Minibinder design against a Periweissella C40 family peptidase

A tryptophan in a surface loop marks this site on the Periweissella C40 family peptidase. Arginines and a glutamine-bearing helix lie nearby, and the starting design was a 93-residue helical minibinder.

Target: MKKLRTLFLTTAIILGISATTIATTQVTASANHVSNTQNKYANVANYARRSVGTRYVWGGTTPRGFDCSGFVQYVFRMAAGKNLPRTAQQQSLVVRPINVRDAKAGDLLFWGSRGRSYHVAISLGNGNFINAVNPRVGVNINHMGAPTFAGRLN

Starting binder: DFSILSKYFSEEEIEQFKKEYKENEGSPGKQFALNLMYLLADDELSKEEKIDILKDLIKAYKEDVKLAEDEELKKTFKNQIKMMKKVLKKLEQ

Predicted starting complex, target first:
Amino acid sequence: MKKLRTLFLTTAIILGISATTIATTQVTASANHVSNTQNKYANVANYARRSVGTRYVWGGTTPRGFDCSGFVQYVFRMAAGKNLPRTAQQQSLVVRPINVRDAKAGDLLFWGSRGRSYHVAISLGNGNFINAVNPRVGVNINHMGAPTFAGRLN
Amino acid sequence: DFSILSKYFSEEEIEQFKKEYKENEGSPGKQFALNLMYLLADDELSKEEKIDILKDLIKAYKEDVKLAEDEELKKTFKNQIKMMKKVLKKLEQ
């Protein structure tokens, strides 16, 4: 068994600490409904789930393979007609920063500070998120990562 | 594992690459190093597909240069573009 899984785990940042204290962590069908007070892009989060299992390809922007920001770009384009820029750094610059605790389904989660982000995921709400992780994992749903900040699109 | 890079870079260049990899956690340099090695090690991509990916990434990273908030970050992106161009040149031989 290669140590690559272990190294990846530390890179994926498993400091999903005890923020689990409170709310139910099951975030599924509730993201199908957008109210006048909900995140405008909740349905994008639902659309993203259909990409689970797609392989990771750096530079990839299609279902043949995604990188982290290519996945986000693809899903927002397909589900909402929203054209996002290509890199995580660029995507971090077009969001309004919010606290990670306040992230709702359809918000973005960033690793690395704004303007310097190197990884991005789509929030599913309640500490869950979906991202193109790395070549071993591909697109998968994860829980309680340690993103640096969250961002909301207009 | 940086050994895949020896096909494309001198030892001095690999040491610079390792330095950028060891920069602060959460830096673009660390993820760039991982991604470049992933791309080069990918056996499912053809050489032509790797060439096309690198061309598109170089284009995207040139925009990162324009948007970078300070000169140190600009230098980082410019160096990453230079590294990608060197790989591209080798692949096109």

All structures and binding effects here were predictions from modelled interfaces, with nothing measured.

Initially, the binder's Phe32, Asn35, Leu36, Leu39, Leu57 and Met84 surrounded that tryptophan, the target's Trp58. Acidic binder residues paired with the target's Arg55, Arg64 and Arg116. Each variant added binder mutations to the current lead, which began as the starting design, and was compared with it.

E49D with Y61N had a strongly negative predicted effect. The shorter Asp49 kept the salt bridge to the target's Arg64, but Asn61 lost the tyrosine's light touch on target Trp58, and the binder shifted. Either the shorter reach or the missing ring may have unsettled it.

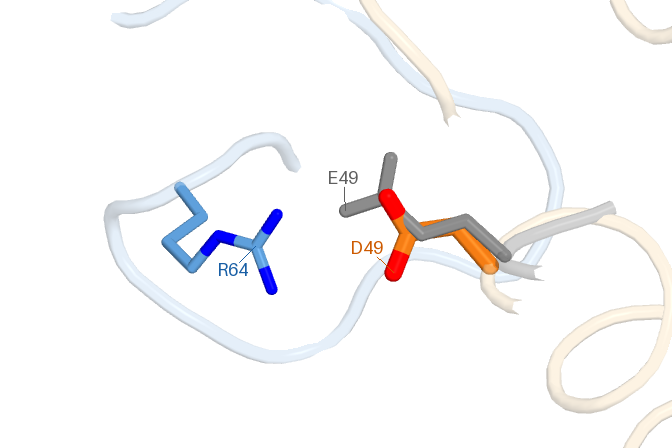
E49D beside the target's Arg64, with the old side chain gray, the new one orange and target residues blue. Dashes in these pictures mark polar contacts in a single prediction; the description keeps to bonds found in a majority of the models.

For L39F with L67V, the predicted effect was positive. The binder repositioned, with Phe39 still against the target's Trp58 and Val67 still against its Leu93. An aromatic ring may cover the tryptophan better than leucine, although neither mutation was tested alone. This variant became the current lead.

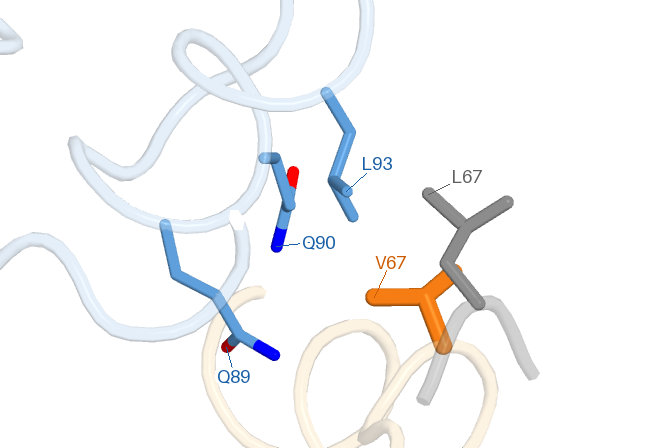
L67V with the target's Gln89, Gln90 and Leu93.

S10T and D64N together were predicted to be about neutral, so the lead stayed. Position 10 lay outside the interface. Asn64 retained the aspartate's hydrogen bonds to the target's Thr87 and Gln90, suggesting that shape and polarity mattered more here than charge.

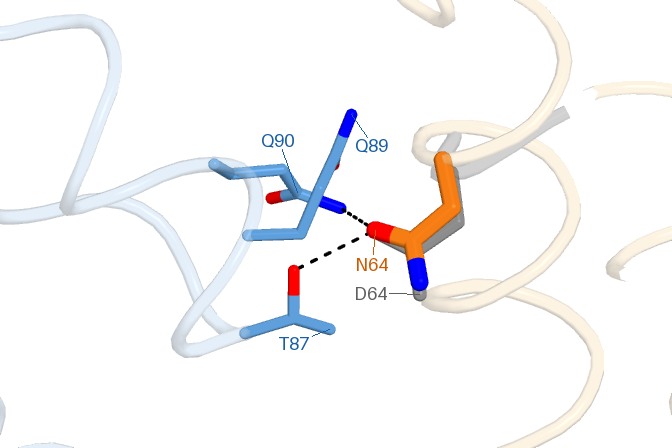
D64N among the target's Thr87, Gln89 and Gln90.

The predicted effect of E25F with K30F was negative. Neither position engaged the target steadily before or after the charges gave way to rings. The binder moved, but the contacts did not reveal why.

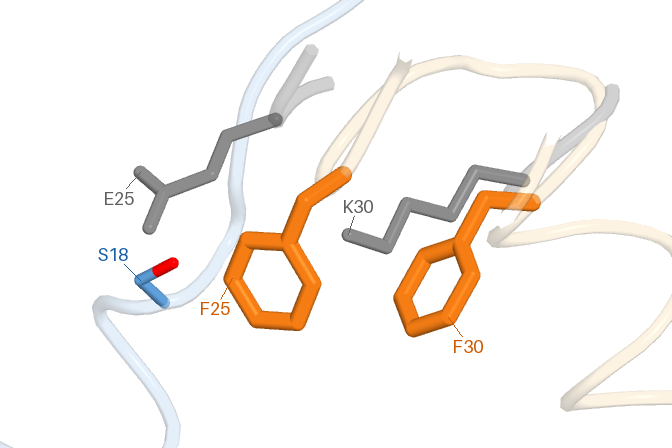
E25F and K30F with the target's Ser18, the old binder overlaid on the new pose.

A60Q plus E69D gave a large negative predicted effect. In the binder's fourth helix, Gln60 still lay against the target's Arg86 but lost alanine's backbone hydrogen bond to target Gln90. Asp69 gave up a faint contact with target Arg114, and binder Ile53 left target Gly59 as the pose changed. Glutamine may have been too bulky for this close approach.

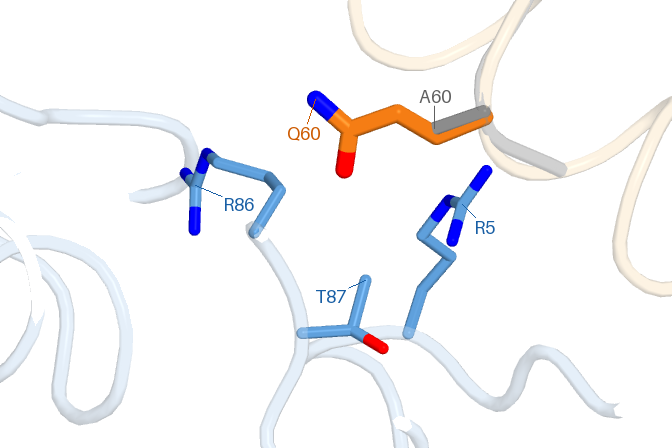
A60Q with the target's Arg5, Arg86 and Thr87, the old binder overlaid on the new pose.

Y21I with E25R left predicted binding essentially unchanged and was not kept. Neither side chain had a lasting target partner in either form. A new backbone hydrogen bond from binder Gly26 to target Tyr118 brought no evident benefit.

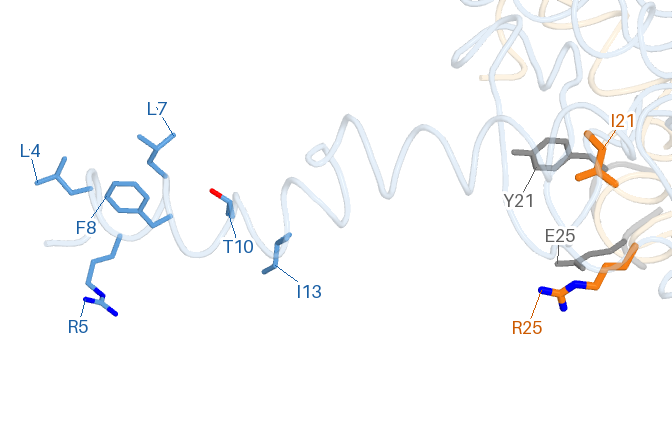
Y21I and E25R with the target's Leu4, Arg5, Leu7, Phe8, Thr10 and Ile13.

With F32N and I53V, the predicted effect was sharply negative. Asn32 abandoned the phenylalanine's contact with the target's Trp58, while Val53 stayed against target Gly59. The binder shifted and its Leu45 came off target Val57. A small amide was probably a poor substitute for a ring beside tryptophan, though the valine may have contributed.

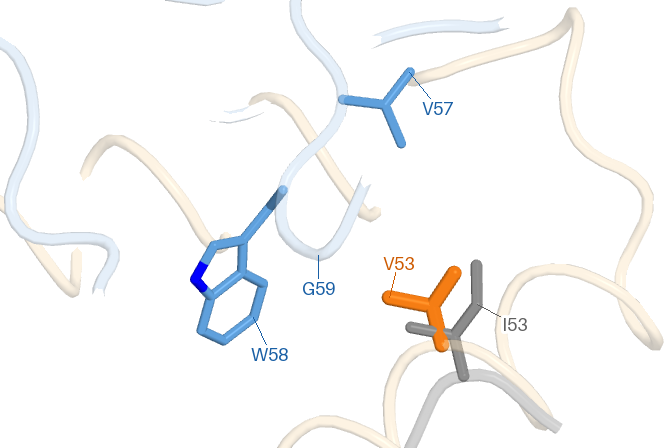
I53V next to the target's Val57, Trp58 and Gly59.

Combining Y21H, E25L, L57Q and A60G produced a negative predicted effect. Positions 21 and 25 remained out of contact. Gln57 traded leucine's packing against the target's Trp58 for a hydrogen bond to its Arg86, which Gly60 now merely grazed. In the altered pose, binder Asp56 bonded to target Thr61, but both binder Gly60 and Asp64 lacked the earlier bonds to target Gln90. The new polar contacts apparently could not offset the losses.

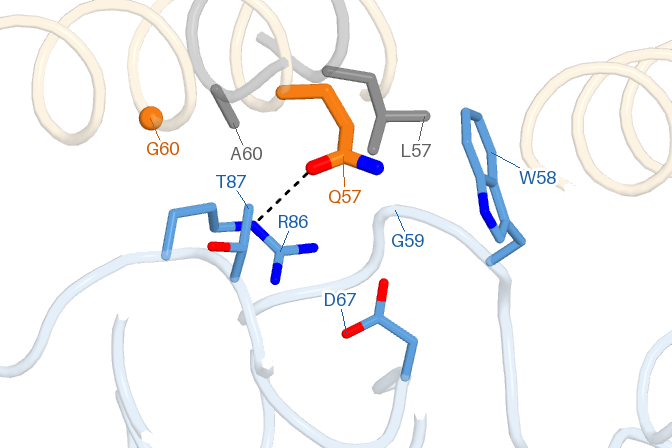
L57Q and A60G with the target's Trp58, Gly59, Asp67, Arg86 and Thr87.

A variant carrying E25N, E49F, Y61F and E69D was strongly negative in predicted effect. No reliable binding arrangement emerged, so its contacts were unknown. Phenylalanine could not have supplied Glu49's salt bridge to the target's Arg64, one plausible cause among several.

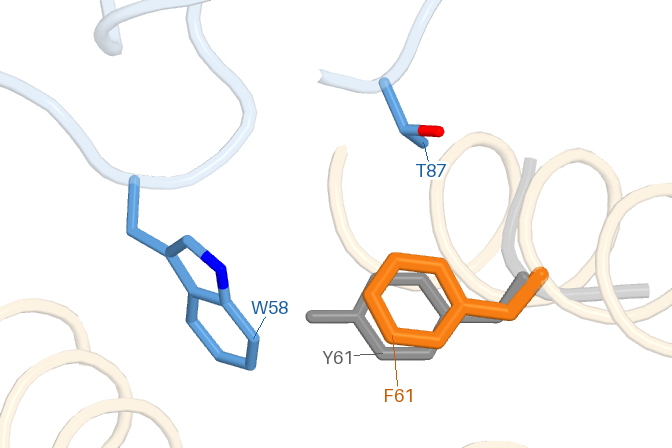
Y61F with the target's Trp58 and Thr87, the variant overlaid on the earlier design's pose.

E25P, A33V, A68D and L73W together had a markedly negative predicted effect. Positions 25 and 33 stayed clear of the target. Asp68 went from alanine's slight contact with target Gln89 to a hydrogen bond, and also paired with target Arg116, against which Trp73 lay as leucine had. However, the binder moved, losing its Asp70 salt bridge to that arginine, its Ala60 bond to target Gln90 and its Val67 contact with target Leu93. The new salt bridge thus seemed to replace an existing one.

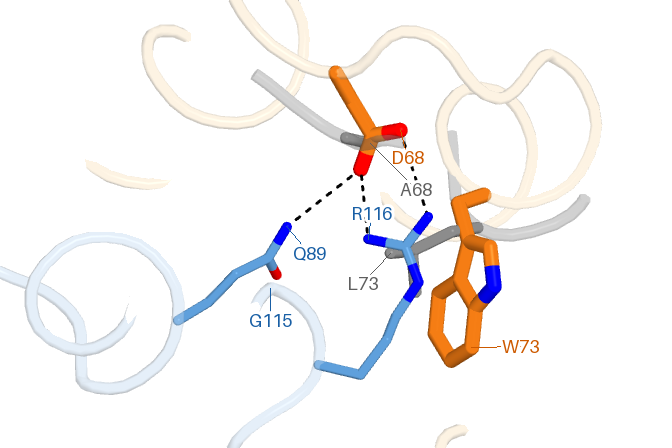
L73W and A68D beside the target's Gln89, Gly115 and Arg116.

For E23K, N24H, L57A and A68I, the predicted effect was heavily negative, and the binder could not be placed with confidence. Of the replaced residues, only Leu57 had made substantial contact, with the target's Trp58 and Gly59. Alanine may have left a gap there.

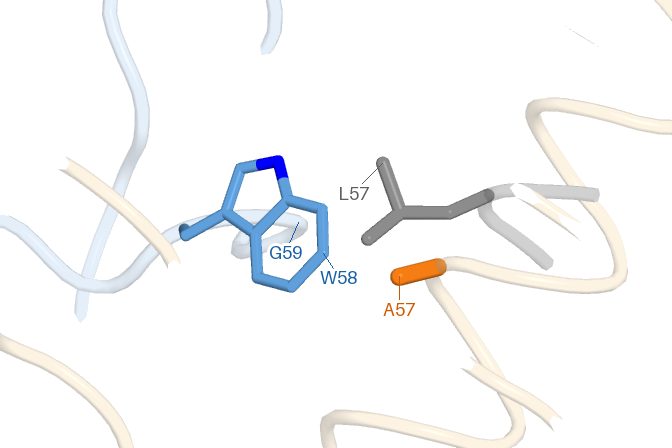
L57A with the target's Trp58 and Gly59.

K30W, L34V, E63S and D64T came out negative in the prediction. Positions 30 and 34, previously free, now met the target's Thr11, and Ser63 turned a marginal contact with target Gln90 into a hydrogen bond. Thr64 kept the bond to target Thr87 but lost the one to Gln90, as did the binder's Ala60 backbone. Branched threonine may have been unable to bridge both partners as aspartate and asparagine had.

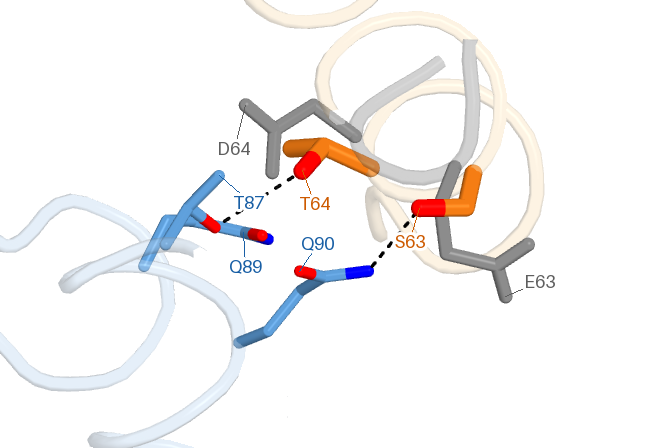
D64T and E63S among the target's Thr87, Gln89 and Gln90.

The set E25F, Q31T, D42Y and D70F had a large negative predicted effect and yielded no trustworthy model of the complex. Positions 25 and 31 had lacked stable contacts in the lead, whereas Asp42 and Asp70 had paired with the target's Arg55 and Arg116. Removing both charges was the likeliest explanation.

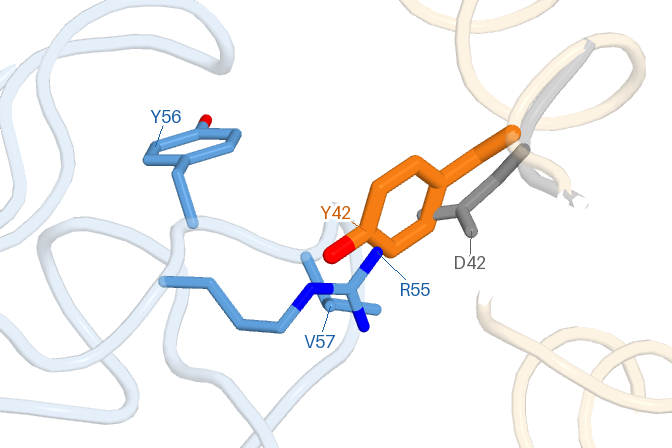
D42Y with the target's Arg55, Tyr56 and Val57, the variant overlaid on the earlier design's pose.

The set S10T, N35E, E63Q and M83Y had a positive predicted effect. In the lead, Asn35 had touched only the target's Trp58. The longer Glu35 also reached target Leu15 and Tyr56, hydrogen bonding to the tyrosine. Gln63 settled more fully against target Gln90, while positions 10 and 83 made no persistent contact. The fuller fit at 35 and 63 probably helped, though neither was isolated. This variant became the current lead.

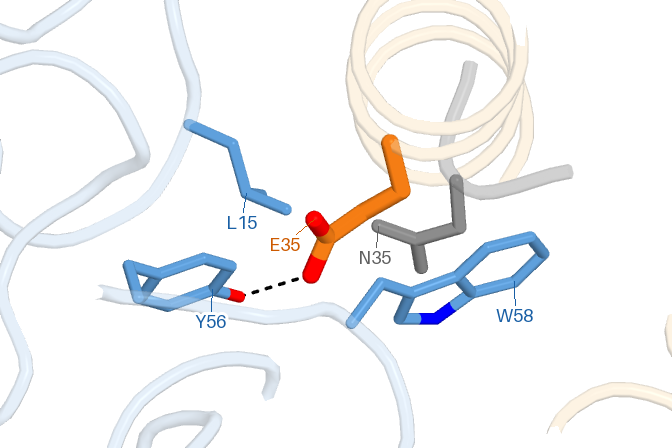
N35E beside the target's Leu15, Tyr56 and Trp58.

Pairing Y38I with E49L made the predicted effect strongly negative. Tyr38 had spanned the target's Ile14 and Pro135, but the smaller Ile38 reached only the proline. Uncharged Leu49 lost the salt bridge to target Arg64. Either loss could have been responsible.

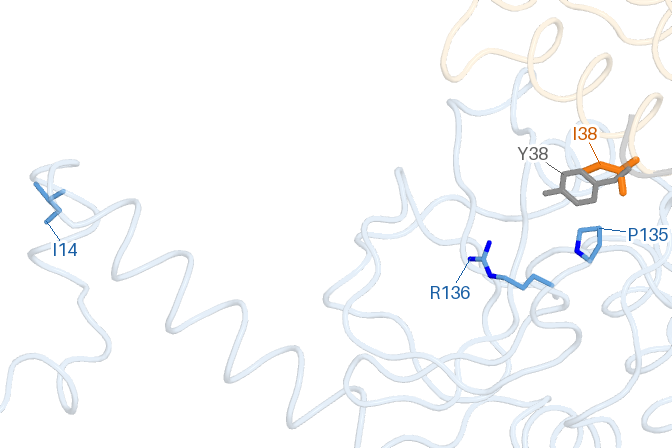
Y38I with the target's Ile14, Pro135 and Arg136.

E25D, F32Y, D42Y and L45V resulted in a steeply negative predicted effect. Asp25 lost a fleeting contact with target Ser18, while Tyr32 and Val45 retained their target partners, Trp58 and Val57. Tyr42 only brushed the target's Arg55, where aspartate had formed a salt bridge, and binder Leu73 left target Arg116. The missing charge at 42 was again a plausible cause.

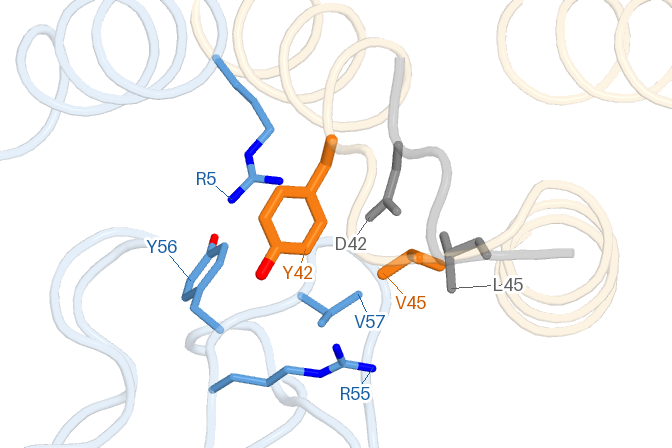
D42Y and L45V with the target's Arg5, Arg55, Tyr56 and Val57.

The best design carried S10T, N35E, L39F, E63Q, L67V and M83Y. Its interface was confidently modelled, and it was predicted to bind better than the start.

Final binder: DFSILSKYFTEEEIEQFKKEYKENEGSPGKQFALELMYFLADDELSKEEKIDILKDLIKAYKQDVKVAEDEELKKTFKNQIKYMKKVLKKLEQ

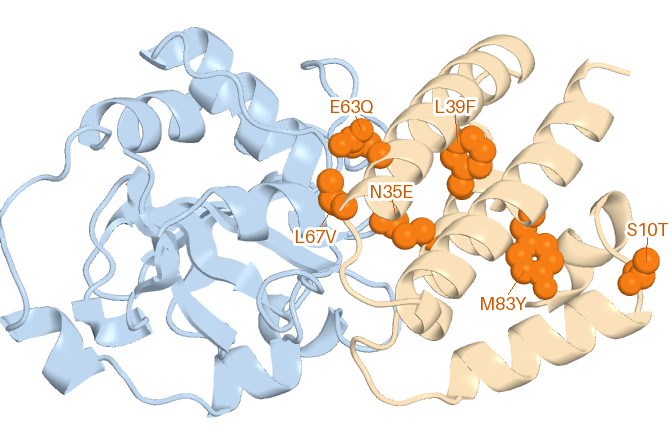
The final complex, with the target pale blue, the binder pale orange and side chains that differ from the start as orange spheres.

Overall, the predictions favored hydrophobic cover for the target's Trp58, supplied by binder Phe32, Leu36, Phe39, Leu57 and Met84. Beside this cluster, they favored binder Glu35 reaching target Tyr56 and a broad Tyr38 against target Ile14 and Pro135. The target's arginines were best met by acids: binder Asp42 and Glu44 for Arg55, Glu49 for Arg64, and Asp70 for Arg116. Around target Thr87 and Gln90, the preferred binder had alanine at 60, glutamine at 63 and aspartate at 64, where asparagine was also tolerated.

Because mutations always came in groups, these preferences were inferences. The predictions argued against small or polar replacements at binder positions 32 and 57, removing the acids at 42, 49 and 70, and gaining peripheral contacts at the cost of the hydrogen bonds from positions 60 and 64 to the target's Gln90.